# Nanobody mutations against UPF0102 protein H0V09_08110

The target is the bacterial UPF0102 protein H0V09_08110.

Target sequence: MTPDGLCHGARELGNDGESAAALYLESRGFRIAARNLRIGRTEVDLVARKRGTLVFCEVKTRRSARLGLPELAVNARKQQRLLRAAAAYLARHPPAGEVRFDVISVVEDDRGHLRVRHIEGAFRPW

Starting nanobody, numbered sequentially along the chain: DVQLQASGGGSVQAGGSLRLSCVASQNIFGIYFAGWYRQVPGSQRERVALILGGYTFYAGSVEGRFTISRDNAKNSIYLQMNNLKPEDSAVYYCRANNGRDYWGQGTQVTVSS

The two are predicted to dock like this:
Amino acid sequence: MTPDGLCHGARELGNDGESAAALYLESRGFRIAARNLRIGRTEVDLVARKRGTLVFCEVKTRRSARLGLPELAVNARKQQRLLRAAAAYLARHPPAGEVRFDVISVVEDDRGHLRVRHIEGAFRPW
Amino acid sequence: DVQLQASGGGSVQAGGSLRLSCVASQNIFGIYFAGWYRQVPGSQRERVALILGGYTFYAGSVEGRFTISRDNAKNSIYLQMNNLKPEDSAVYYCRANNGRDYWGQGTQVTVSS
């Protein structure tokens, strides 16, 4: 359970979801290396580093009052786009260790508090 | 259709060396990653070495002993295996991925004590 450092309305949920994910990652010792990184036709929501681990994060947000929760799975087309983006990023930014793809689920409850769930290694194309 | 051809396996005494080669039948453009994998019968295939974005990554059990490299001019991927141990005995497979997955046939490596 992550402390809610953000207070927001429905129109700002997407931006607040990414900010909540970034704050969560920072609280876990990651440094945010990039946000909304565009490579070709693909955007990576967050790129983060911790002790040589380089993580490409997909952030999924949803209000809990809506039907359903954010899908945790990353479909095959998105996985390929993220893989291409990661390969291009790494050509210019050396990793010091592991390279990983994560999903961060952010769900806004009825009171506007954000709950964060971090799925480490959500998929591994290699 | 593109095929990967792996070769260079064989039998060697512990402490010895082998070099595996993997040649693509045609150029594979836009490779995101390439790697070497190994499998012992009855076990899951494990990744041994990976080239991603120009950088190399290794399983902990082989780090410092194995070296993956790529020669784009020869459309080839290599695995230099030094200080081989009996537990390195396996069928080794090469892989390349550009959005499509290409796997080579296996080449057997047998290390005797």
């Amino acid at each position: 359970m992550t402390p809610d450092g953000l207070c927001h309305g429905a129109r700002e949920l997407g931006n607040d979801g990414e900010s909540a994910a970034a704050l969560y990652l920072e609280s876990r010792g990651f440094r945010i290396a990039a946000r909304n990184l565009r490579i070709g036709r693909t955007e990576v929501d967050l790129v983060a580093r911790k002790r040589g681990t380089l993580v490409f994060c997909e952030v999924k947000t949803r209000r809990s009052a809506r039907l359903g929760l954010p899908e945790l799975a990353v479909n095959a087309r998105k996985q390929q786009r993220l893989l291409r983006a990661a390969a291009a990023y790494l050509a210019r930014h050396p990793p010091a260790g592991e390279v990983r793809f994560d999903v961060i689920s952010v769900v806004e409850d009825d009171r506007g508090h954000l709950r964060v769930r971090h799925i480490e290694g959500a998929f591994r194309p290699w | 259709d593109v095929q990967l051809q792996a070769s260079g396996g064989g039998s060697v005494q512990a402490g010895g060396s082998l070099r595996l080669s993997c040649v693509a039948s045609q150029n594979i453009f836009g490779i995101y990653f390439a790697g070497w994998y190994r499998q012992v019968p009855g076990s899951q295939r494990e990744r041994v070495a990976l080239i991603l974005g120009g950088y190399t990554f290794y399983a902990g059990s082989v780090e410092g002993r194995f070296t993956i490299s790529r020669d784009n001019a020869k459309n080839s991927i290599y695995l230099q295996m030094n200080n081989l141990k009996p537990e390195d005995s396996a069928v080794y497979y090469c892989r390349a991925n550009n959005g499509r997955d290409y796997w080579g046939q296996g080449t057997q490596v047998t290390v005797s004590s």

Every structure here, and every gain, loss or lack of change, is a computed estimate, not a measurement.

## Trial 1: F57->N

The F57->N mutation is predicted to boost affinity over the starting design. In the binder's CDR2, F57 rests against the target's G97 and V99, whereas N57 hydrogen bonds to the target's E98. Binder Y55 also gains packing and a hydrogen bond with E98, so a small polar side chain seems to suit this acidic loop position. The variant becomes the baseline, the design on which the next trial builds.

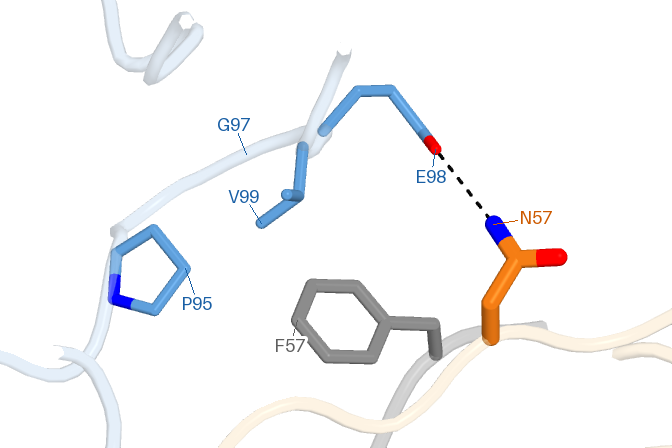
F57->N beside target P95, G97, E98 and V99, with the old side chain gray, the new one orange and target residues blue. The close-ups each come from a single predicted structure, whose polar contacts are dashed; the text goes by what most predictions agree on, which may be fewer bonds.

## Trial 2: I31->D

For this binder, I31->D is expected to help binding. I31, in CDR1, has no lasting contact with the target, but D31 lies against the target's helical R84 and forms a salt bridge with it. Pairing opposite charges probably drives the gain, although neighboring contacts also shift. D31 joins the baseline.

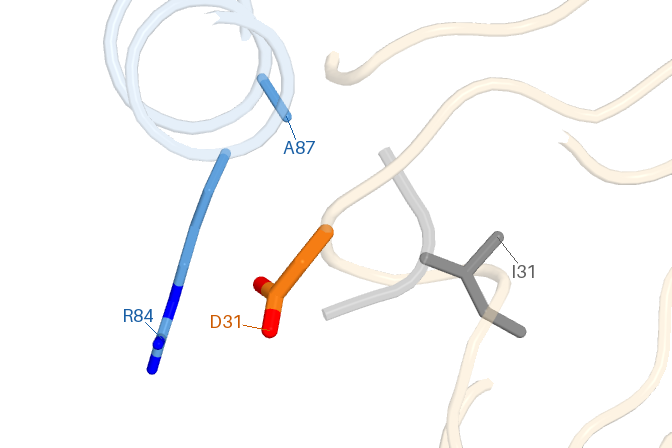
I31->D near target R84 and A87, with the old binder overlaid on the new pose.

## Trial 3: L50->N

Relative to the baseline, L50->N makes the nanobody a poorer predicted binder. L50, in CDR2, sits against the target's W126, which N50 only grazes. The binder's framework residue R47 loses its contact with W126 too. In these surroundings, leucine seems to cover the broad indole ring better than a polar amide does. L50 stays.

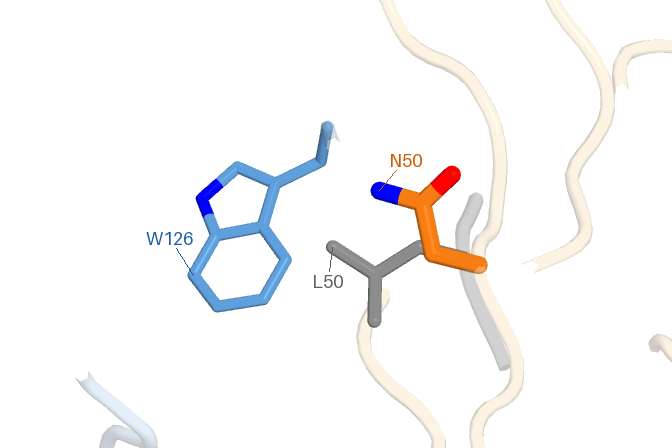
L50->N beside target W126.

## Trial 4: D31->W

Were the binder to take on D31->W, the result would be a large loss of predicted binding. The salt bridge and packing with target R84 disappear, and W31 merely brushes target A87. Binder Y32 and N97 also lose their contacts with target Q80 and P125, respectively. The large ring apparently finds no surface that could repay the lost charge pair, and D31 is kept.

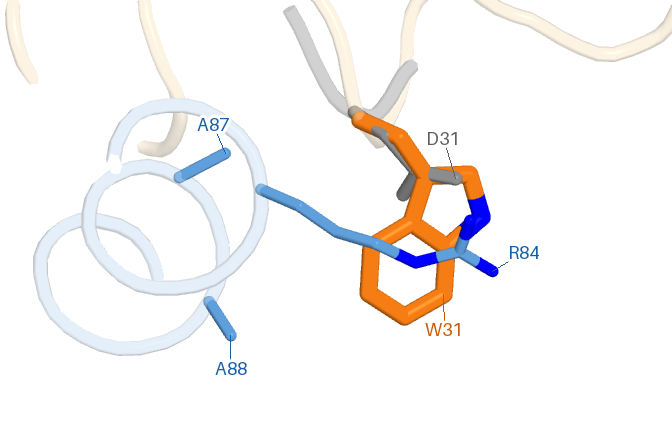
D31->W near target R84, A87 and A88.

## Trial 5: D31->N and L52->I

The prediction is that D31->N and L52->I together weaken binding sharply. The complex cannot be modelled reliably, so its new contacts are unknown. Asparagine removes the charge that pairs with target R84. Isoleucine moves a branch closer to the backbone in CDR2, where L52 fits against target L83, A87, L90 and F101. Either mutation could be responsible, and neither is kept.

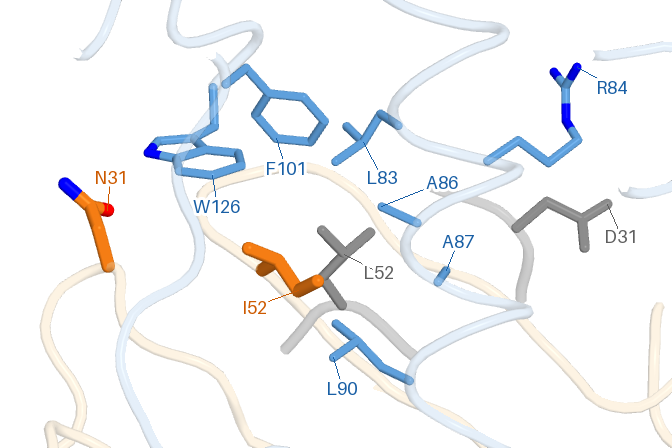
D31->N and L52->I among target L83, R84, A86, A87, L90, F101 and W126.

## Trial 6: N57->H

The N57->H mutation severely compromises computed affinity. N57 hydrogen bonds to target E98, while H57 makes no persistent contact. Histidine can also donate a hydrogen bond, but its ring may put the donor in an unsuitable place. With phenylalanine also trailing asparagine, this position seems to prefer a compact amide. N57 remains.

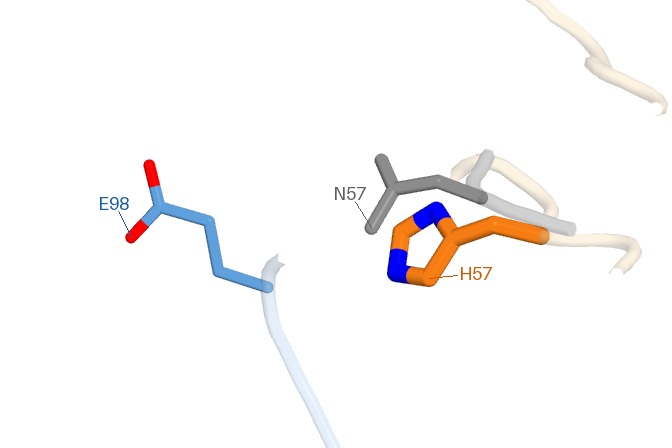
N57->H beside target E98.

## Trial 7: N98->Y

For this binder, N98->Y is predicted to hinder binding greatly. The binder's N98, in CDR3, only skims target A76, Q80 and L83, and Y98 finds no stable partner. CDR1 contacts rearrange as well: binder D31 trades packing on target R84 for A91, Y32 leaves Q80, and F33 trades P125 for L83. The bulky ring may shift how the binder sits, which would explain a large effect from a peripheral position. The mutation is dropped.

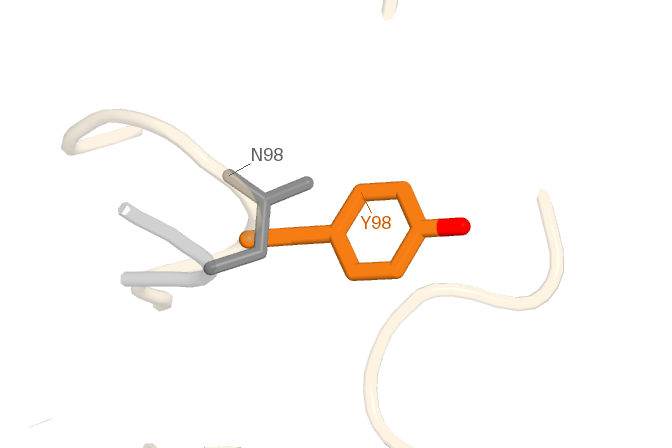
N98->Y with the old binder overlaid on the new pose and no target residue near enough to draw.

## Trial 8: D31->G

Compared with the baseline, D31->G yields a poorer binder in the prediction. Glycine has no side chain to pair with target R84 and makes only a glancing contact with A87. Isoleucine, tryptophan and glycine all trail aspartate here despite their different sizes, which points to charge as the useful feature. D31 stays.

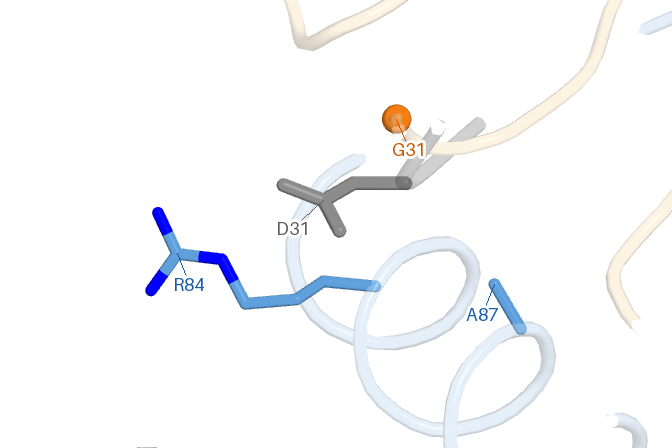
D31->G near target R84 and A87.

## Trial 9: L52->N

With L52->N, the expected result is a major loss of binding. No trustworthy binding arrangement emerges for this variant. L52 occupies a nonpolar patch formed by target L83, A87, L90 and F101, where an amide would probably shed water without finding hydrogen-bond partners. The baseline keeps L52.

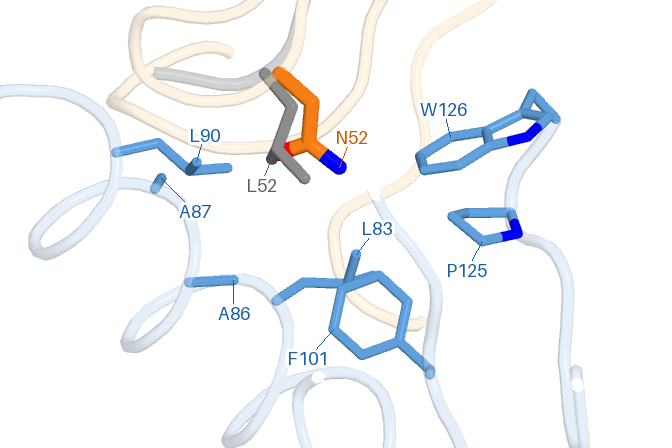
L52->N overlaid on the earlier design's pose, among target L83, A86, A87, L90, F101, P125 and W126.

## Trial 10: G30->R

The estimate is that G30->R strengthens binding. Both glycine and arginine at this CDR1 position make only marginal contact with target A87, so the contacts do not explain the gain. Replacing a flexible glycine might steady the loop, but that is conjecture. R30 is carried forward.

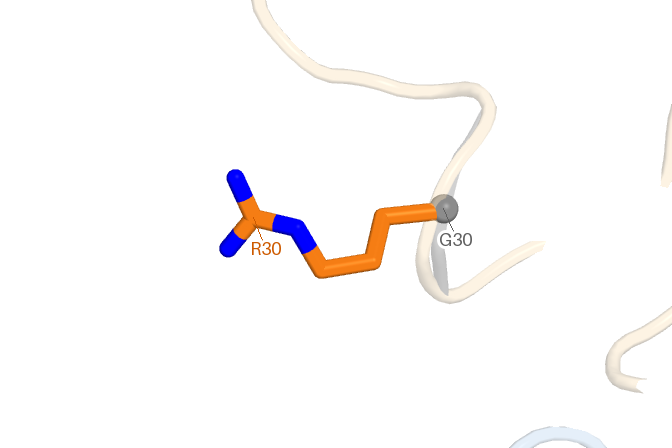
G30->R, with no target residue near enough to draw.

## Trial 11: L50->N

The L50->N mutation, now on the baseline containing R30, compromises predicted affinity. As in trial 3, N50 scarcely reaches target W126, and binder R47 loses its hold on that ring. The added arginine evidently does not offset the thinner coverage of W126. L50 is retained.

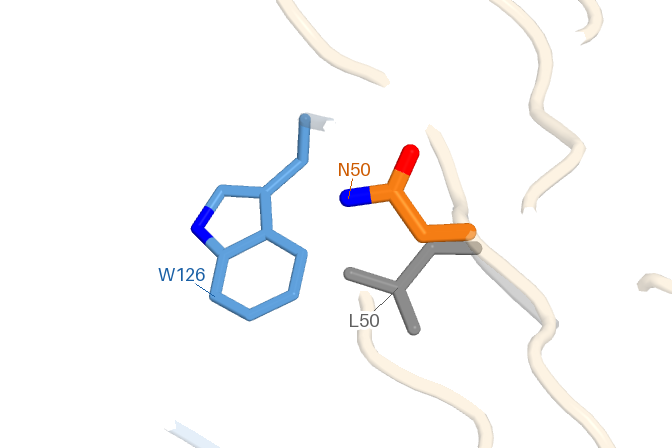
L50->N next to target W126.

## Trial 12: G53->T and Y55->T

For this binder, G53->T with Y55->T is expected to hinder binding severely. The variant cannot be placed on the target with confidence. In the baseline's CDR2, G53 lies just within reach of target A87 and A91, while Y55 spreads across L90, P95, E98 and V99. Threonine could crowd the helix at the first position or cover too little surface at the second. The trial cannot separate these effects, and both mutations are discarded.

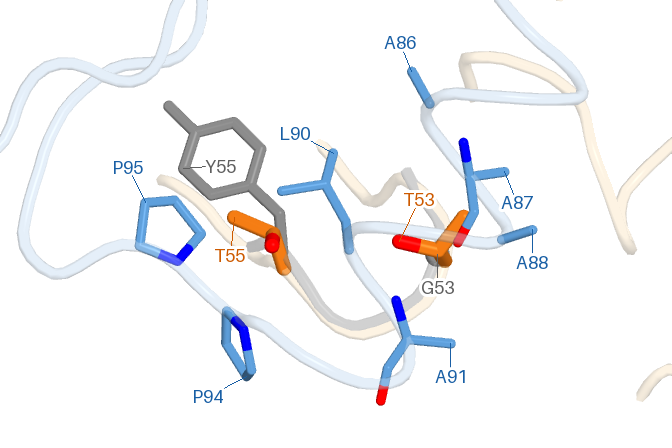
G53->T and Y55->T overlaid on the earlier design's pose, near target A86, A87, A88, L90, A91, P94 and P95.

## Trial 13: Y32->R

Against the baseline, Y32->R gives a far poorer predicted binder. Its position on the target is too uncertain to read contacts from. Y32, in CDR1, lies along Q80, L83 and R84 of the target helix. Arginine removes that flat aromatic surface and would bring a positive charge near R84, both plausible penalties. Y32 stays.

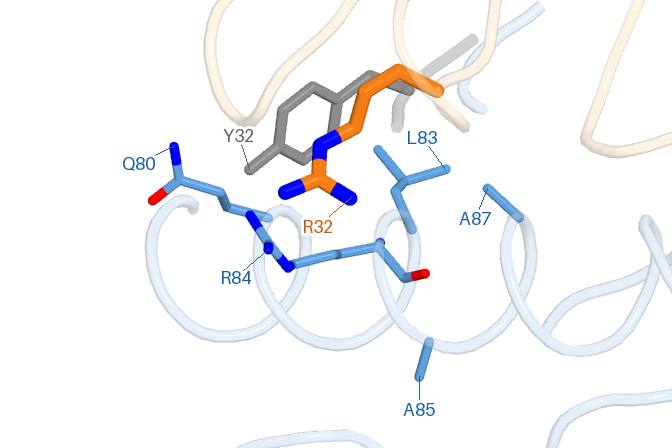
Y32->R overlaid on the earlier design's pose, near target Q80, L83, R84, A85 and A87.

## Trial 14: Y55->H

Were the binder to adopt Y55->H, modelled binding would decline. H55 keeps tyrosine's contacts with target L90 and V99 and adds a hydrogen bond to the backbone of A96, but gives up P95 and E98. Binder R47 also comes away from target W126. The new bond apparently does not make up for the larger ring's coverage, so Y55 is kept.

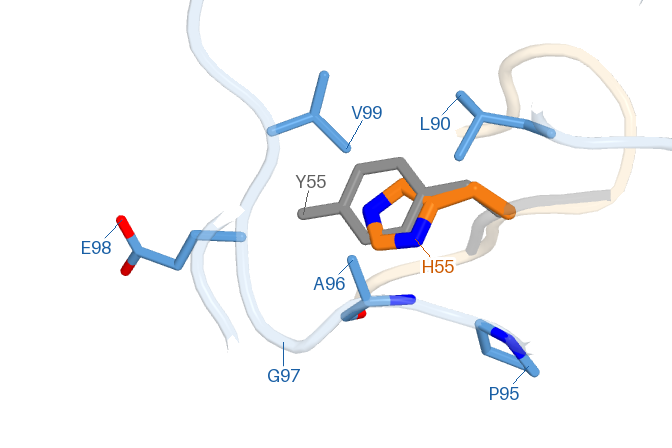
Y55->H among target L90, P95, A96, G97, E98 and V99.

## Trial 15: F33->V and L50->N

The prediction is that F33->V and L50->N together strengthen binding. In CDR1, V33 keeps phenylalanine's contacts with target P125 and W126 and adds L83. N50 now sits firmly against W126. Binder L52 and Y55 also reach that ring, and N97 hydrogen bonds to the backbone of P125, while Y32 loses L83 and R95 loses W126.

L50->N alone is unfavorable on this same baseline, so adding F33->V turns a loss into a gain. The smaller valine may let W126 settle closer to CDR2. F33->V is not tested alone, so whether N50 helps or is merely tolerated is unknown. Both mutations enter the baseline.

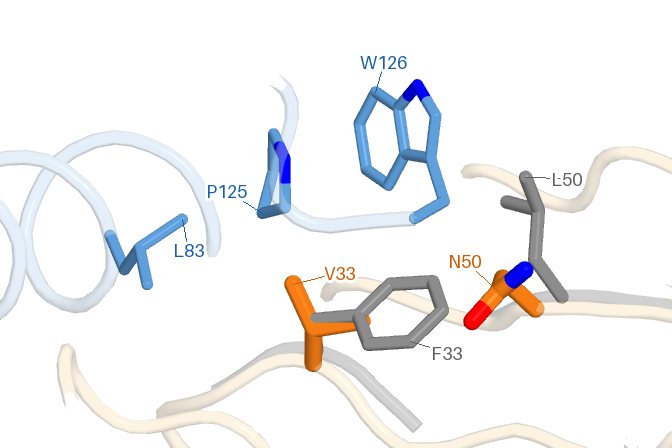
F33->V and L50->N beside target L83, P125 and W126.

## Trial 16: N97->W

The N97->W mutation compromises the binder's computed affinity. In CDR3, N97 hydrogen bonds to the backbone of target P125. W97 gives up that bond and instead lies against target Q79, L83, F123 and P125. The wider contact seems to be worth less than the well-placed polar interaction, and N97 remains.

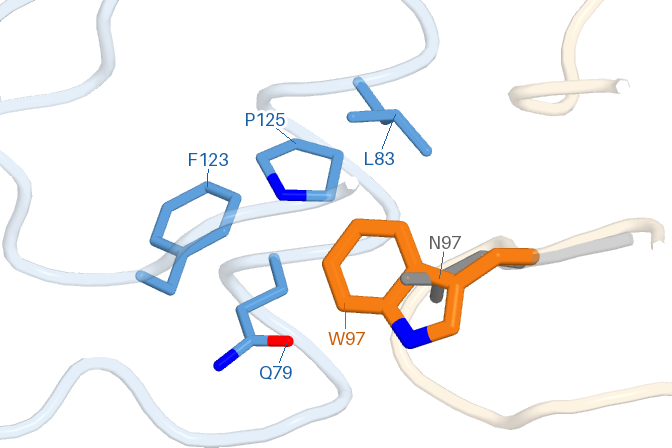
N97->W among target Q79, L83, F123 and P125.

## The resulting design

The best design comes from trial 15 and carries G30->R, I31->D, F33->V, L50->N and F57->N. It is predicted to bind far better than the starting nanobody, and its interface is modelled with confidence.

Final sequence: DVQLQASGGGSVQAGGSLRLSCVASQNIFRDYVAGWYRQVPGSQRERVANILGGYTNYAGSVEGRFTISRDNAKNSIYLQMNNLKPEDSAVYYCRANNGRDYWGQGTQVTVSS

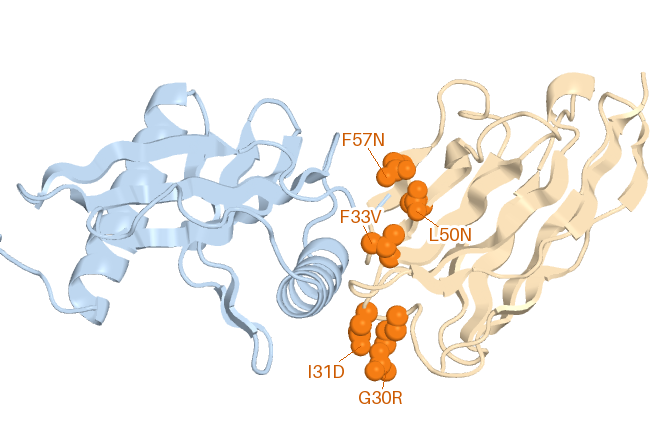
The final complex, with the target pale blue, the binder pale orange and side chains that differ from the start as orange spheres.

## What this target wants from a binder

The predictions favor close coverage of the target's nonpolar surface, from helical L83, A87 and L90 across to V99, F101 and W126. In the binder, this calls for leucine at 52 and a broad aromatic ring such as Y55, with the G54 backbone hydrogen bonding to target L90. Target W126 is surrounded by binder V33, R47, N50, L52 and Y55. Positions 33 and 50 are best chosen together, since asparagine at 50 fares well beside valine but poorly beside phenylalanine.

Around that core, the predictions favor binder Y32 against target Q80 and R84, with R95 and N97 hydrogen bonding to the backbone of target P125. They also favor an acid at binder position 31, facing R84, and a small amide at 57, near E98. The salt bridge and hydrogen bond that those two form on introduction are not evident in the final model, although D31 still contacts R84. Arginine is preferred to glycine at 30 for reasons that remain unclear.

The choices to avoid in the binder are a polar residue at 52, a positive charge at 32, a smaller ring at 55, and the loss of aspartate at 31. Rings at 31, 57, 97 and 98 also lower predicted binding relative to the smaller polar residues there, even when they touch more of the target.